# Nanobody substitutions against an SRPBCC family protein

Our target is an SRPBCC family protein from the Terrabacteria group.

Target sequence: MVDFSYSTETDINASPQAIFDIVSDLTRHPELAGSDEIKSVTQAPAGAVKAGTQIHADETVVMGDGSTMDLTADSIVVTYDPPKSFSWIVNPALPEQVRRMQWWFNLSSQDGGTKVVHEVEIDWGDIQHEMLIGLRDNYEQIRAGVVRSGMDKTLENLQRIAGA

Starting nanobody, numbered sequentially like the target: QVQLQESGGGLEQPGGSLRLSCATSGVSFSNSLMGWYRQAPGKQRELVATFISGIIIKYADFVEGRFTISRDNAKNTVYLQMNGLRPEDTAVYYCHALILGKTDFSLVEYWGQGTQVTVSS

Co-folded model of the target and the binder:
């Protein structure tokens, strides 16, 4: 069961293939991601991205006193369907943290350009970690706004990168 | 860079009170979930109380209104006020923090060294 979802969209004056090439280029994610936390991304295996490609992101969180903390995130590409769809699933940092967290870019032709839909789905599953249960039960108050804002910003960044 | 240091444990009689303190450094209360766990001999570590957000607090059922979690942002300190102590409350009490990234569920977990609470029978 999907416990949280969000979808945001924009129209971009570029072809679906041009936009797909941007969003599926994992080395572009530091400039694309609206959270501004992604510092660098590597992949395994090297070379062409495909379903099953492993993603490693080095991230920096800015703390309340202005200092920084380094974090990491691991993911795996699930959908690689050029020029229509690109998705990946996050591998959680703690055991039983979340069953599935999946990110999407879905692209379709529209009026000489592309409609870009950016989506997230979270299925918490049967988590046992008491603080993470608290996060799940209060997600709307604690994190949902930050997630939505980051996703809206990702589309703003994509617009800029694509030259619209 | 994150450090959590507990204090305030000790020996008490049943019905007594203790106030535990967790001095923090390198933690932003806006970026973290903070709370208290305890571990009695031979048992698994269990949640006692936690801040889920700035104003949302969760207590374990066994607390039964006897303990209060609070914080002083100016001192970067989280407290656990323990009243009505029982022998069953005997445990090492740990300060705990989860630091969260904004979007990818990237996180880091930190534990203090613990402070012993002993309630005589």
């Amino acid at each position: 069961m999907v416990d949280f979802s969000y979808s945001t969209e924009t129209d971009i004056n570029a072809s679906p293939q041009a936009i797909f090439d941007i969003v599926s280029d994992l080395t572009r994610h530091p400039e694309l991601a609206g959270s501004d936390e992604i510092k660098s991304v590597t992949q395994a295996p090297a070379g062409a991205v495909k379903a099953g490609t492993q993603i490693h992101a080095d991230e920096t969180v800015v703390m309340g006193d202005g200092s920084t903390m380094d974090l990491t995130a691991d993911s795996i590409v699930v959908t690689y369907d050029p020029p229509k769809s690109f998705s990946w699933i996050v591998n959680p940092a703690l055991p039983e943290q979340v069953r599935r967290m999946q990110w999407w870019f879905n692209l379709s032709s529209q009026d000489g350009g592309t409609k870009v839909v950016h989506e997230v789905e979270i299925d918490w599953g049967d988590i046992q970690h008491e603080m993470l249960i608290g996060l799940r039960d209060n997600y709307e108050q604690i994190r949902a706004g930050v997630v939505r804002s980051g996703m809206d910003k990702t589309l703003e960044n994509l617009q800029r990168i694509a030259g619209a | 860079q994150v450090q959590l240091q507990e204090s305030g444990g000790g020996l008490e009689q049943p019905g007594g009170s203790l106030r535990l303190s967790c001095a923090t450094s390198g933690v932003s209360f806006s970026n973290s979930l903070m709370g208290w766990y305890r571990q009695a001999p031979g048992k698994q570590r269990e949640l006692v109380a936690t801040f889920i957000s700035g104003i949302i607090i969760k207590y374990a059922d066994f607390v039964e209104g006897r303990f209060t979690i609070s914080r002083d942002n100016a001192k970067n300190t989280v407290y656990l006020q323990m009243n009505g102590l029982r022998p069953e409350d005997t445990a090492v009490y740990y300060c705990h923090a989860l630091i969260l990234g904004k979007t990818d569920f990237s996180l880091v977990e930190y534990w203090g060294q613990g402070t012993q609470v002993t309630v005589s029978s």

Every structure and binding effect here is a computed prediction, not a measurement.

## F105W

We begin with F105W, in the binder's CDR3, and predicted binding is about the same. Phe105 lies against the target's Gln97, Val98, Met101, Ile122 and Trp124. Tryptophan keeps several of these neighbours and reaches Val90 and Leu135, apparently trading one set of greasy contacts for another. The starting design remains our template, the best so far and the base for the next candidate.

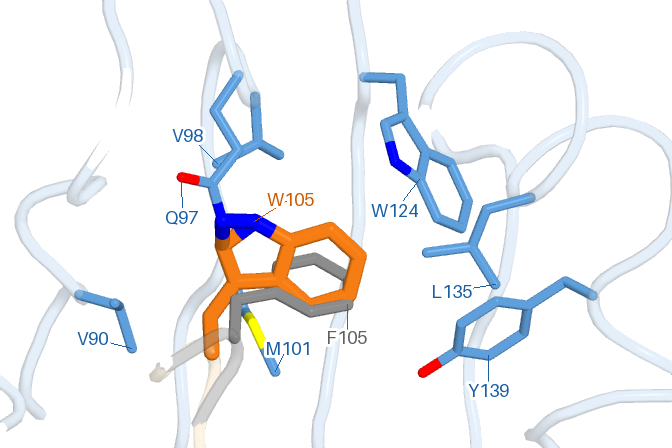
F105W near the target's Val90, Met101 and Trp124, with the old side chain gray, the new one orange and target residues blue. Throughout, dashed lines are the polar contacts of just the one model drawn; the description keeps to bonds found in a majority of the models.

## I56M and T103I

Together, I56M and T103I are predicted to impair binding. In CDR2, Met56 still touches the target's Asn138 but loses Gln141. In CDR3, Ile103 meets the same target residues as threonine did, Ser35 and Trp103, without a hydroxyl to offer. Either change could be responsible, and we keep neither.

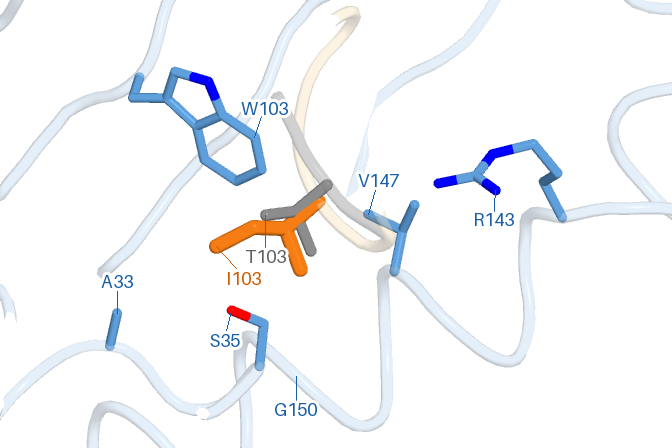
T103I with the target's Ser35, Trp103 and Arg143.

## I52L and D104S

The candidate with I52L and D104S is predicted to bind more tightly. The binder's Asp104 sat close to the target's Glu59, two negative charges side by side, whereas serine hydrogen-bonds to that glutamate. In CDR2, Leu52 retains the target's Gly134 and Ile142 but lets go of Asn138. Relief of repulsion is the likelier explanation, though the substitutions are not tested separately. This becomes the template.

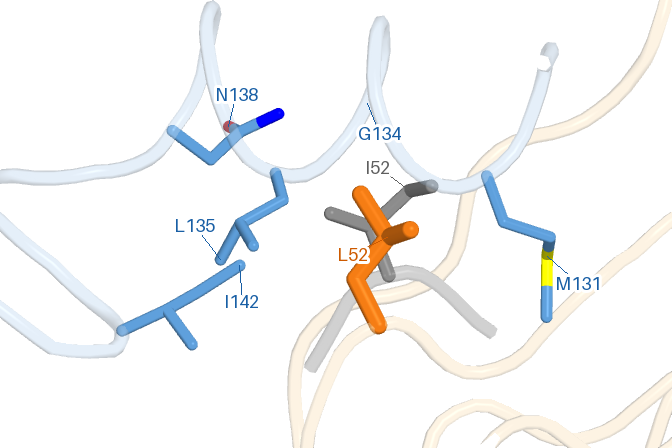
I52L beside the target's Gly134, Asn138 and Ile142.

## T103S, S104T and L107G

Now take three CDR3 substitutions, T103S, S104T and L107G, which give a predicted gain. Ser103 leaves the target's Trp103, hydrogen-bonds to Ser35 and touches Ile38. Thr104 keeps the side-chain bond to the target's Glu59 and adds contact with Ala73, while the backbone of binder residues 102 to 104 also bonds to Glu59.

Gly107 gives up leucine's contact with the target's Gln97 for a backbone-to-backbone bond with Ala93. Smaller side chains at 103 and 107 may let the loop settle closer. All three enter the template, and they share the credit.

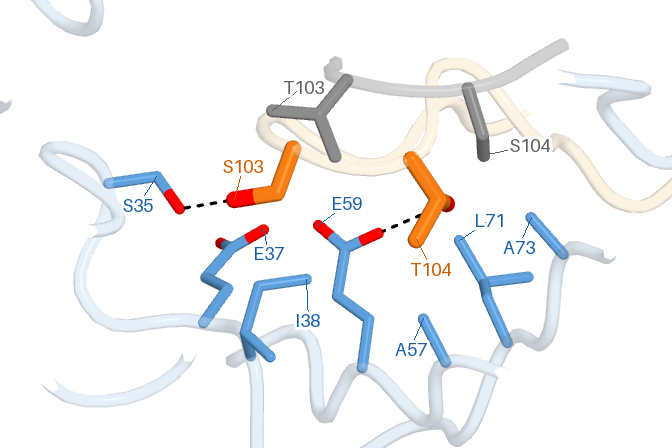
S104T and T103S among the target's Ser35, Ile38, Glu59 and Ala73.

## L33Y, S53K and S103N

With L33Y, S53K and S103N, the nanobody is predicted to bind more weakly. Tyr33 in CDR1 extends from the target's Met131 to Leu135 and Ile142, and Lys53 in CDR2 bonds to the Ile142 backbone. But Asn103 loses serine's hydrogen bond to the target's Ser35, and the loop's backbone bonds shift from Glu59 toward Glu37 and Arg143. That rearrangement may outweigh the added contacts, so the template stands.

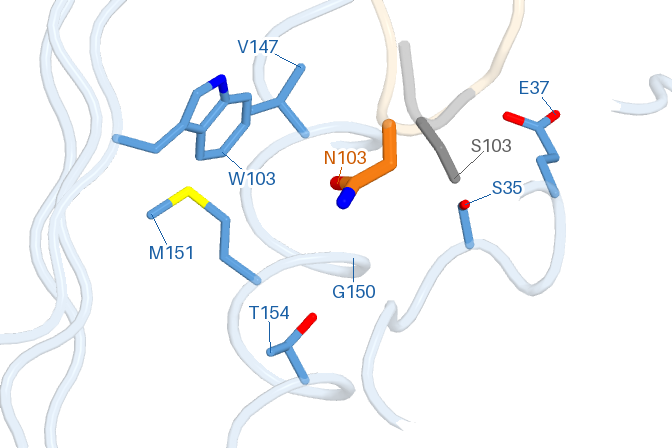
S103N next to the target's Ser35, Glu37 and Trp103.

## L33A, L100W and E109D

The combination of L33A, L100W and E109D is predicted to be harmless, with no clear gain. Ala33 still reaches the target's Met131. In CDR3, Trp100 exchanges the target's Arg143 for Leu135 and Ile142, while the shorter Asp109 only grazes Pro95. New hydrophobic contacts may offset what is lost, and we stay with the template.

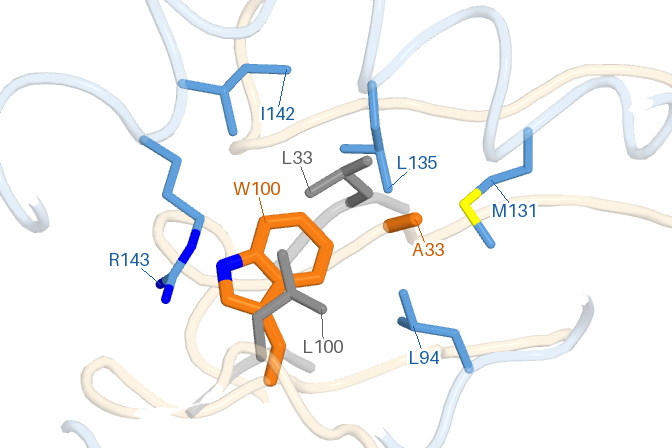
L100W and L33A near the target's Met131, Leu135, Ile142 and Arg143.

## L100N, G101D and S106R

L100N, G101D and S106R bring a large predicted loss. The complex cannot be modelled reliably, so we can only consider what was replaced. The binder's Leu100 and Gly101 held the target's Arg143, by side-chain contact and a backbone bond respectively, and Ser106 bonded to the backbone of the target's Thr72 and Ala93. Larger, charged residues may not fit at 101 and 106. We discard all three.

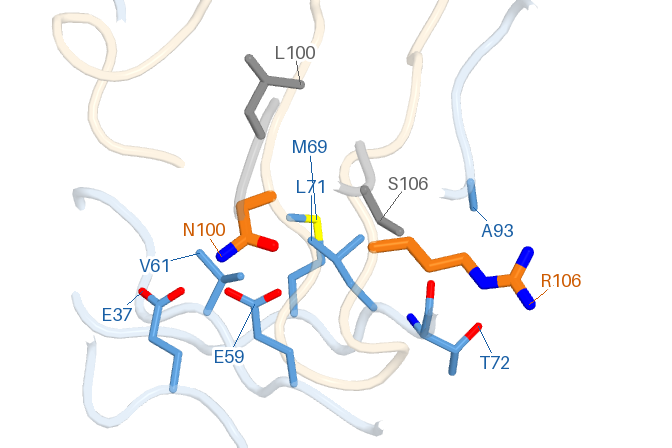
S106R and L100N laid onto the template's pose, with the target's Glu59, Leu71, Thr72 and Ala93.

## G107E

On its own, G107E is predicted to be harmful. Glutamate forms a salt bridge with the target's Arg99, but position 107 loses its backbone bond to the target's Ala93, which bonds to the binder's Phe105 instead. Notice that a new charge pair need not pay: glycine's small size and flexibility probably matter more here. Gly107 stays.

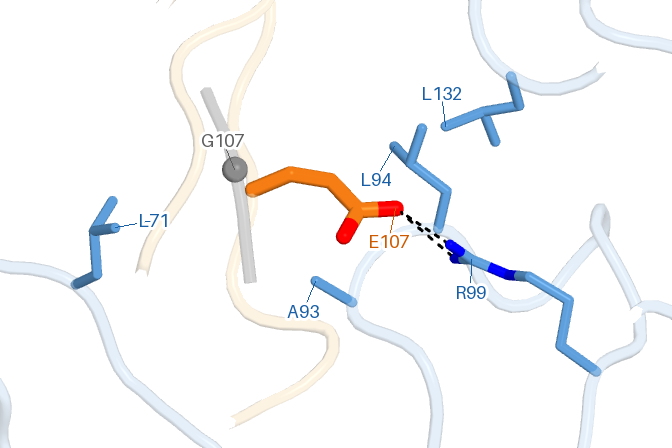
G107E with the target's Ala93 and Arg99.

## L98N and E109Y

Pairing L98N with E109Y in CDR3 is predicted to impair binding severely. In the template, both positions touch the target's Pro95, and Leu98 also meets Met131. Polar asparagine may suit that greasy spot poorly, or tyrosine may crowd it. With no dependable pose for this candidate, we cannot tell, and neither is kept.

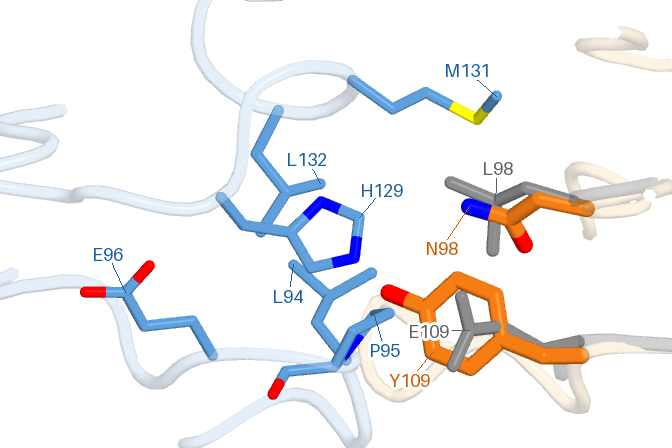
E109Y and L98N overlaid on the template's pose, near the target's Pro95 and Met131.

## F105R and S106I

The candidate carrying F105R and S106I is predicted to bind far more weakly, and its pose shifts. Phe105 was nestled among the target's Pro92, Met101, Trp103, Ile122 and Val147, whereas arginine makes only glancing contacts elsewhere. Ile106 loses serine's hydrogen bonds and moves to the target's Trp124. A charge is plausibly unwelcome in the hydrophobic pocket, though both substitutions may contribute. The template is unchanged.

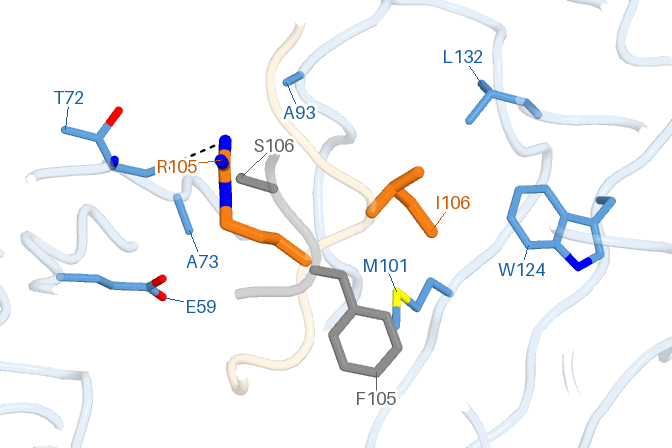
F105R and S106I with the target's Glu59, Ala93, Met101 and Trp124.

## L98W and T104Y

For L98W with T104Y, the predicted loss is large. Trp98 keeps the target's Pro95 and Met131 and adds Leu94. Tyr104 reaches the target's Val90 and Trp103 and hydrogen-bonds to Trp88, but abandons Glu59, as do the backbones of binder residues 102 and 103. The extra bulk seems to pull the loop off that anchor, and we leave both behind.

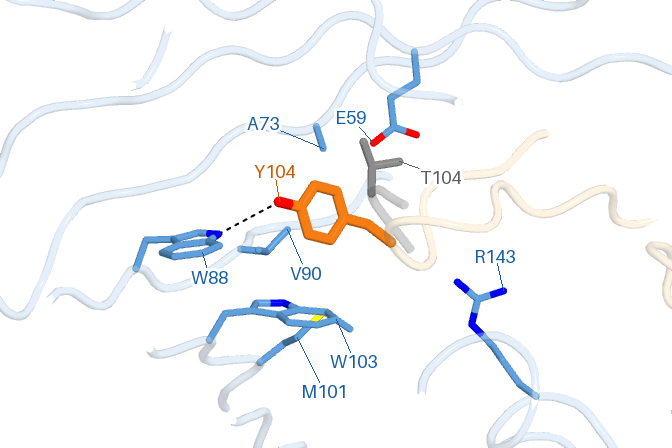
T104Y among the target's Glu59, Trp88, Val90 and Trp103.

## S106Y

S106Y alone is predicted to impair binding. Tyrosine still touches the target's Leu71 and Ala93, adds Glu59 and Val61, and hydrogen-bonds to Glu37. However, serine's bonds to the backbone of the target's Thr72 and Ala93 disappear. A compact hydroxyl appears to serve better than a distant one, so we retain Ser106.

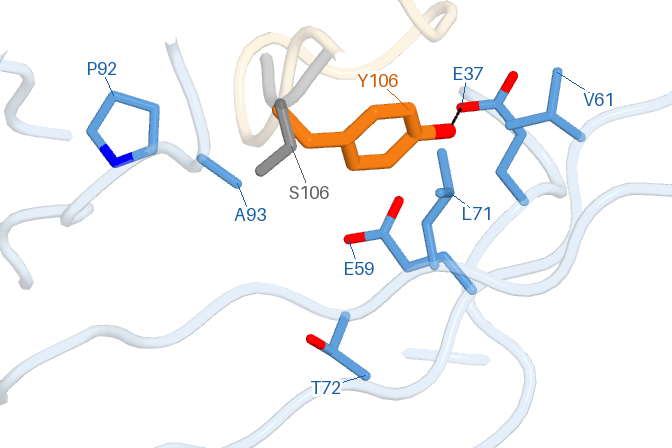
S106Y near the target's Glu37, Val61, Thr72 and Ala93.

## N31S

Over in CDR1, N31S makes little difference to predicted binding. Asn31 only brushes the target's Val62, and serine has no lasting contact, so there was probably little to lose. The template keeps asparagine.

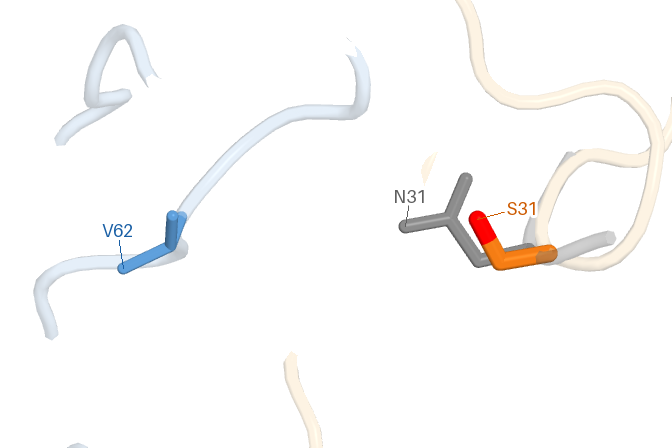
N31S beside the target's Val62.

## I56S, K102F and T104D

Predicted binding is far weaker with I56S, K102F and T104D. Ser56 loses the target's Asn138 and scarcely reaches Gln141. Phe102 touches the target's Glu37 and Val146, as lysine did, but takes a positive charge away from an acidic neighbourhood. Asp104 replaces threonine's hydrogen bonds to the target's Glu59 with the repulsion we saw at the start. That is a likely contributor, though not an isolated one, and none is carried forward.

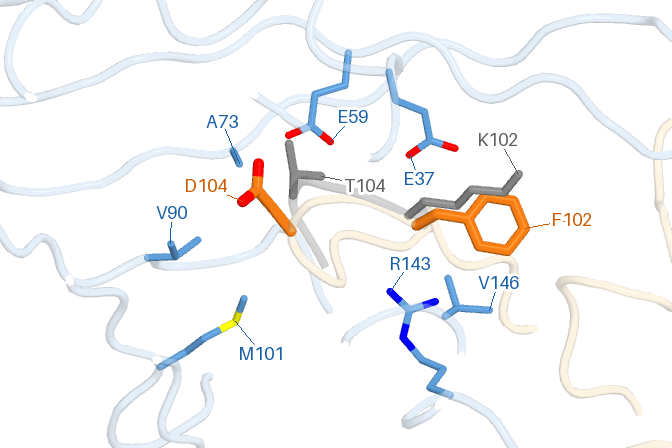
T104D and K102F with the target's Glu37, Glu59 and Val146.

## H96Y

H96Y, at the base of CDR3, is predicted to be helpful. Histidine hardly reached the target's Met131, while tyrosine rests against both Met131 and His129. Nearby, the binder's framework Tyr37 also gains contact with Met131. The larger ring seems to fill a gap, outweighing losses such as the salt bridge from binder Lys58 to target Glu130. Tyr96 joins the template.

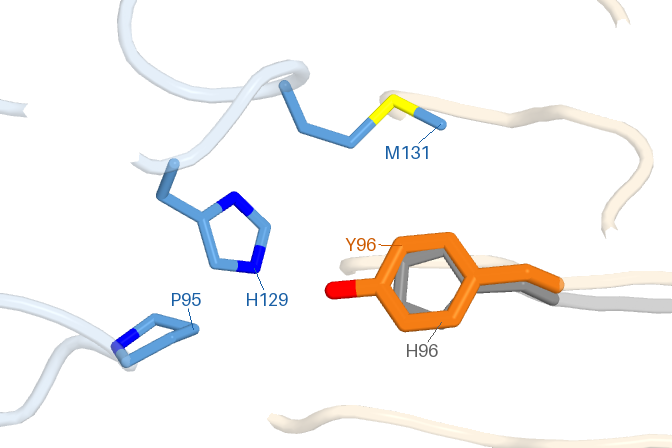
H96Y against the target's His129 and Met131, with Pro95 nearby.

## F105M

F105M leaves predicted binding essentially unchanged. Methionine keeps the target's Pro92 and Met101, and trades Trp103, Ile122 and Val147 for Trp124 and Arg143. Taken with the earlier tryptophan, this suggests a pocket that accepts large hydrophobic side chains, aromatic or not. Phe105 remains.

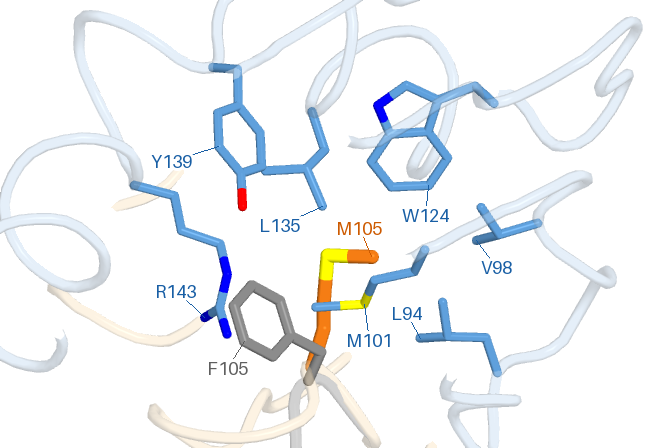
F105M near the target's Met101, Trp124 and Arg143.

## S103R and S106T

S103R with S106T is predicted to be very harmful. Arg103 touches the target's Ala33 and Ser35 but loses the hydrogen bonds to Ser35 and Glu59. Thr106 stays against the target's Leu71 and Ala93, yet despite its hydroxyl it no longer bonds to the target backbone. Both sites may depend on serine's exact fit, although this pair cannot apportion the loss. We keep both serines.

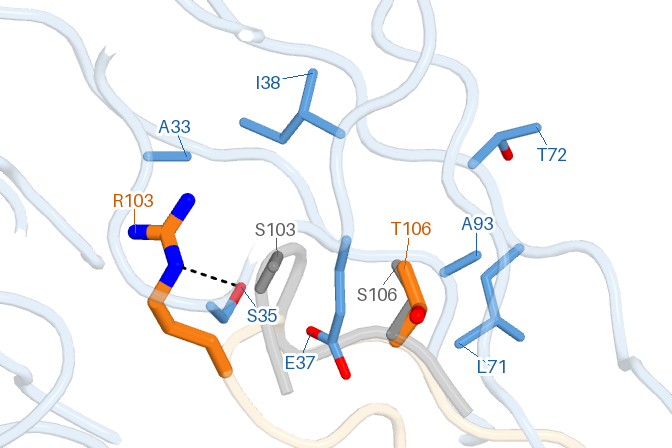
S103R and S106T with the target's Ser35, Glu37, Thr72 and Ala93.

## The design with I52L, H96Y, T103S, D104T and L107G

Our best design carries these five substitutions. It is predicted to bind far more tightly than the start, and its interface is modelled with confidence.

Final sequence: QVQLQESGGGLEQPGGSLRLSCATSGVSFSNSLMGWYRQAPGKQRELVATFLSGIIIKYADFVEGRFTISRDNAKNTVYLQMNGLRPEDTAVYYCYALILGKSTFSGVEYWGQGTQVTVSS

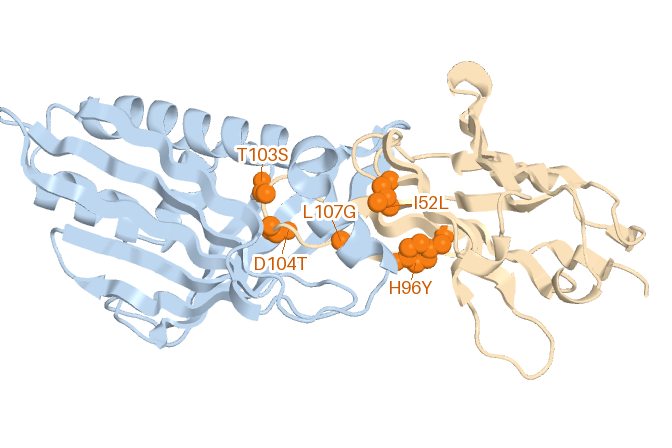
The whole final complex, with the target pale blue, the binder pale orange and the side chains that differ from the start as orange spheres.

## What this target wants

So what do the predictions favor? CDR3 carries most of the interface. They favor small hydroxyl-bearing residues at binder positions 103, 104 and 106: serine toward the target's Ser35, threonine toward Glu59, and serine toward the Thr72 and Ala93 backbone. Glycine at 107 goes with them, bonding to the target's Ala93.

Binder position 105 suits a large hydrophobic side chain in the pocket around the target's Met101. A second patch, around the target's Met131, favors tyrosine at binder position 96. The binder's Leu98, Leu100, Gly101 and Lys102 also contact the target, though their individual worth is untested.

The predictions argue against glutamate at binder position 107 and tyrosine at 106. From combined substitutions, and so less firmly, they also discourage an acid at 104, a charge at 105, and bulk at 103 or 104. Above all, they disfavor new contacts that come at the cost of the loop's hydrogen bonds to the target's Glu59 and Ala93.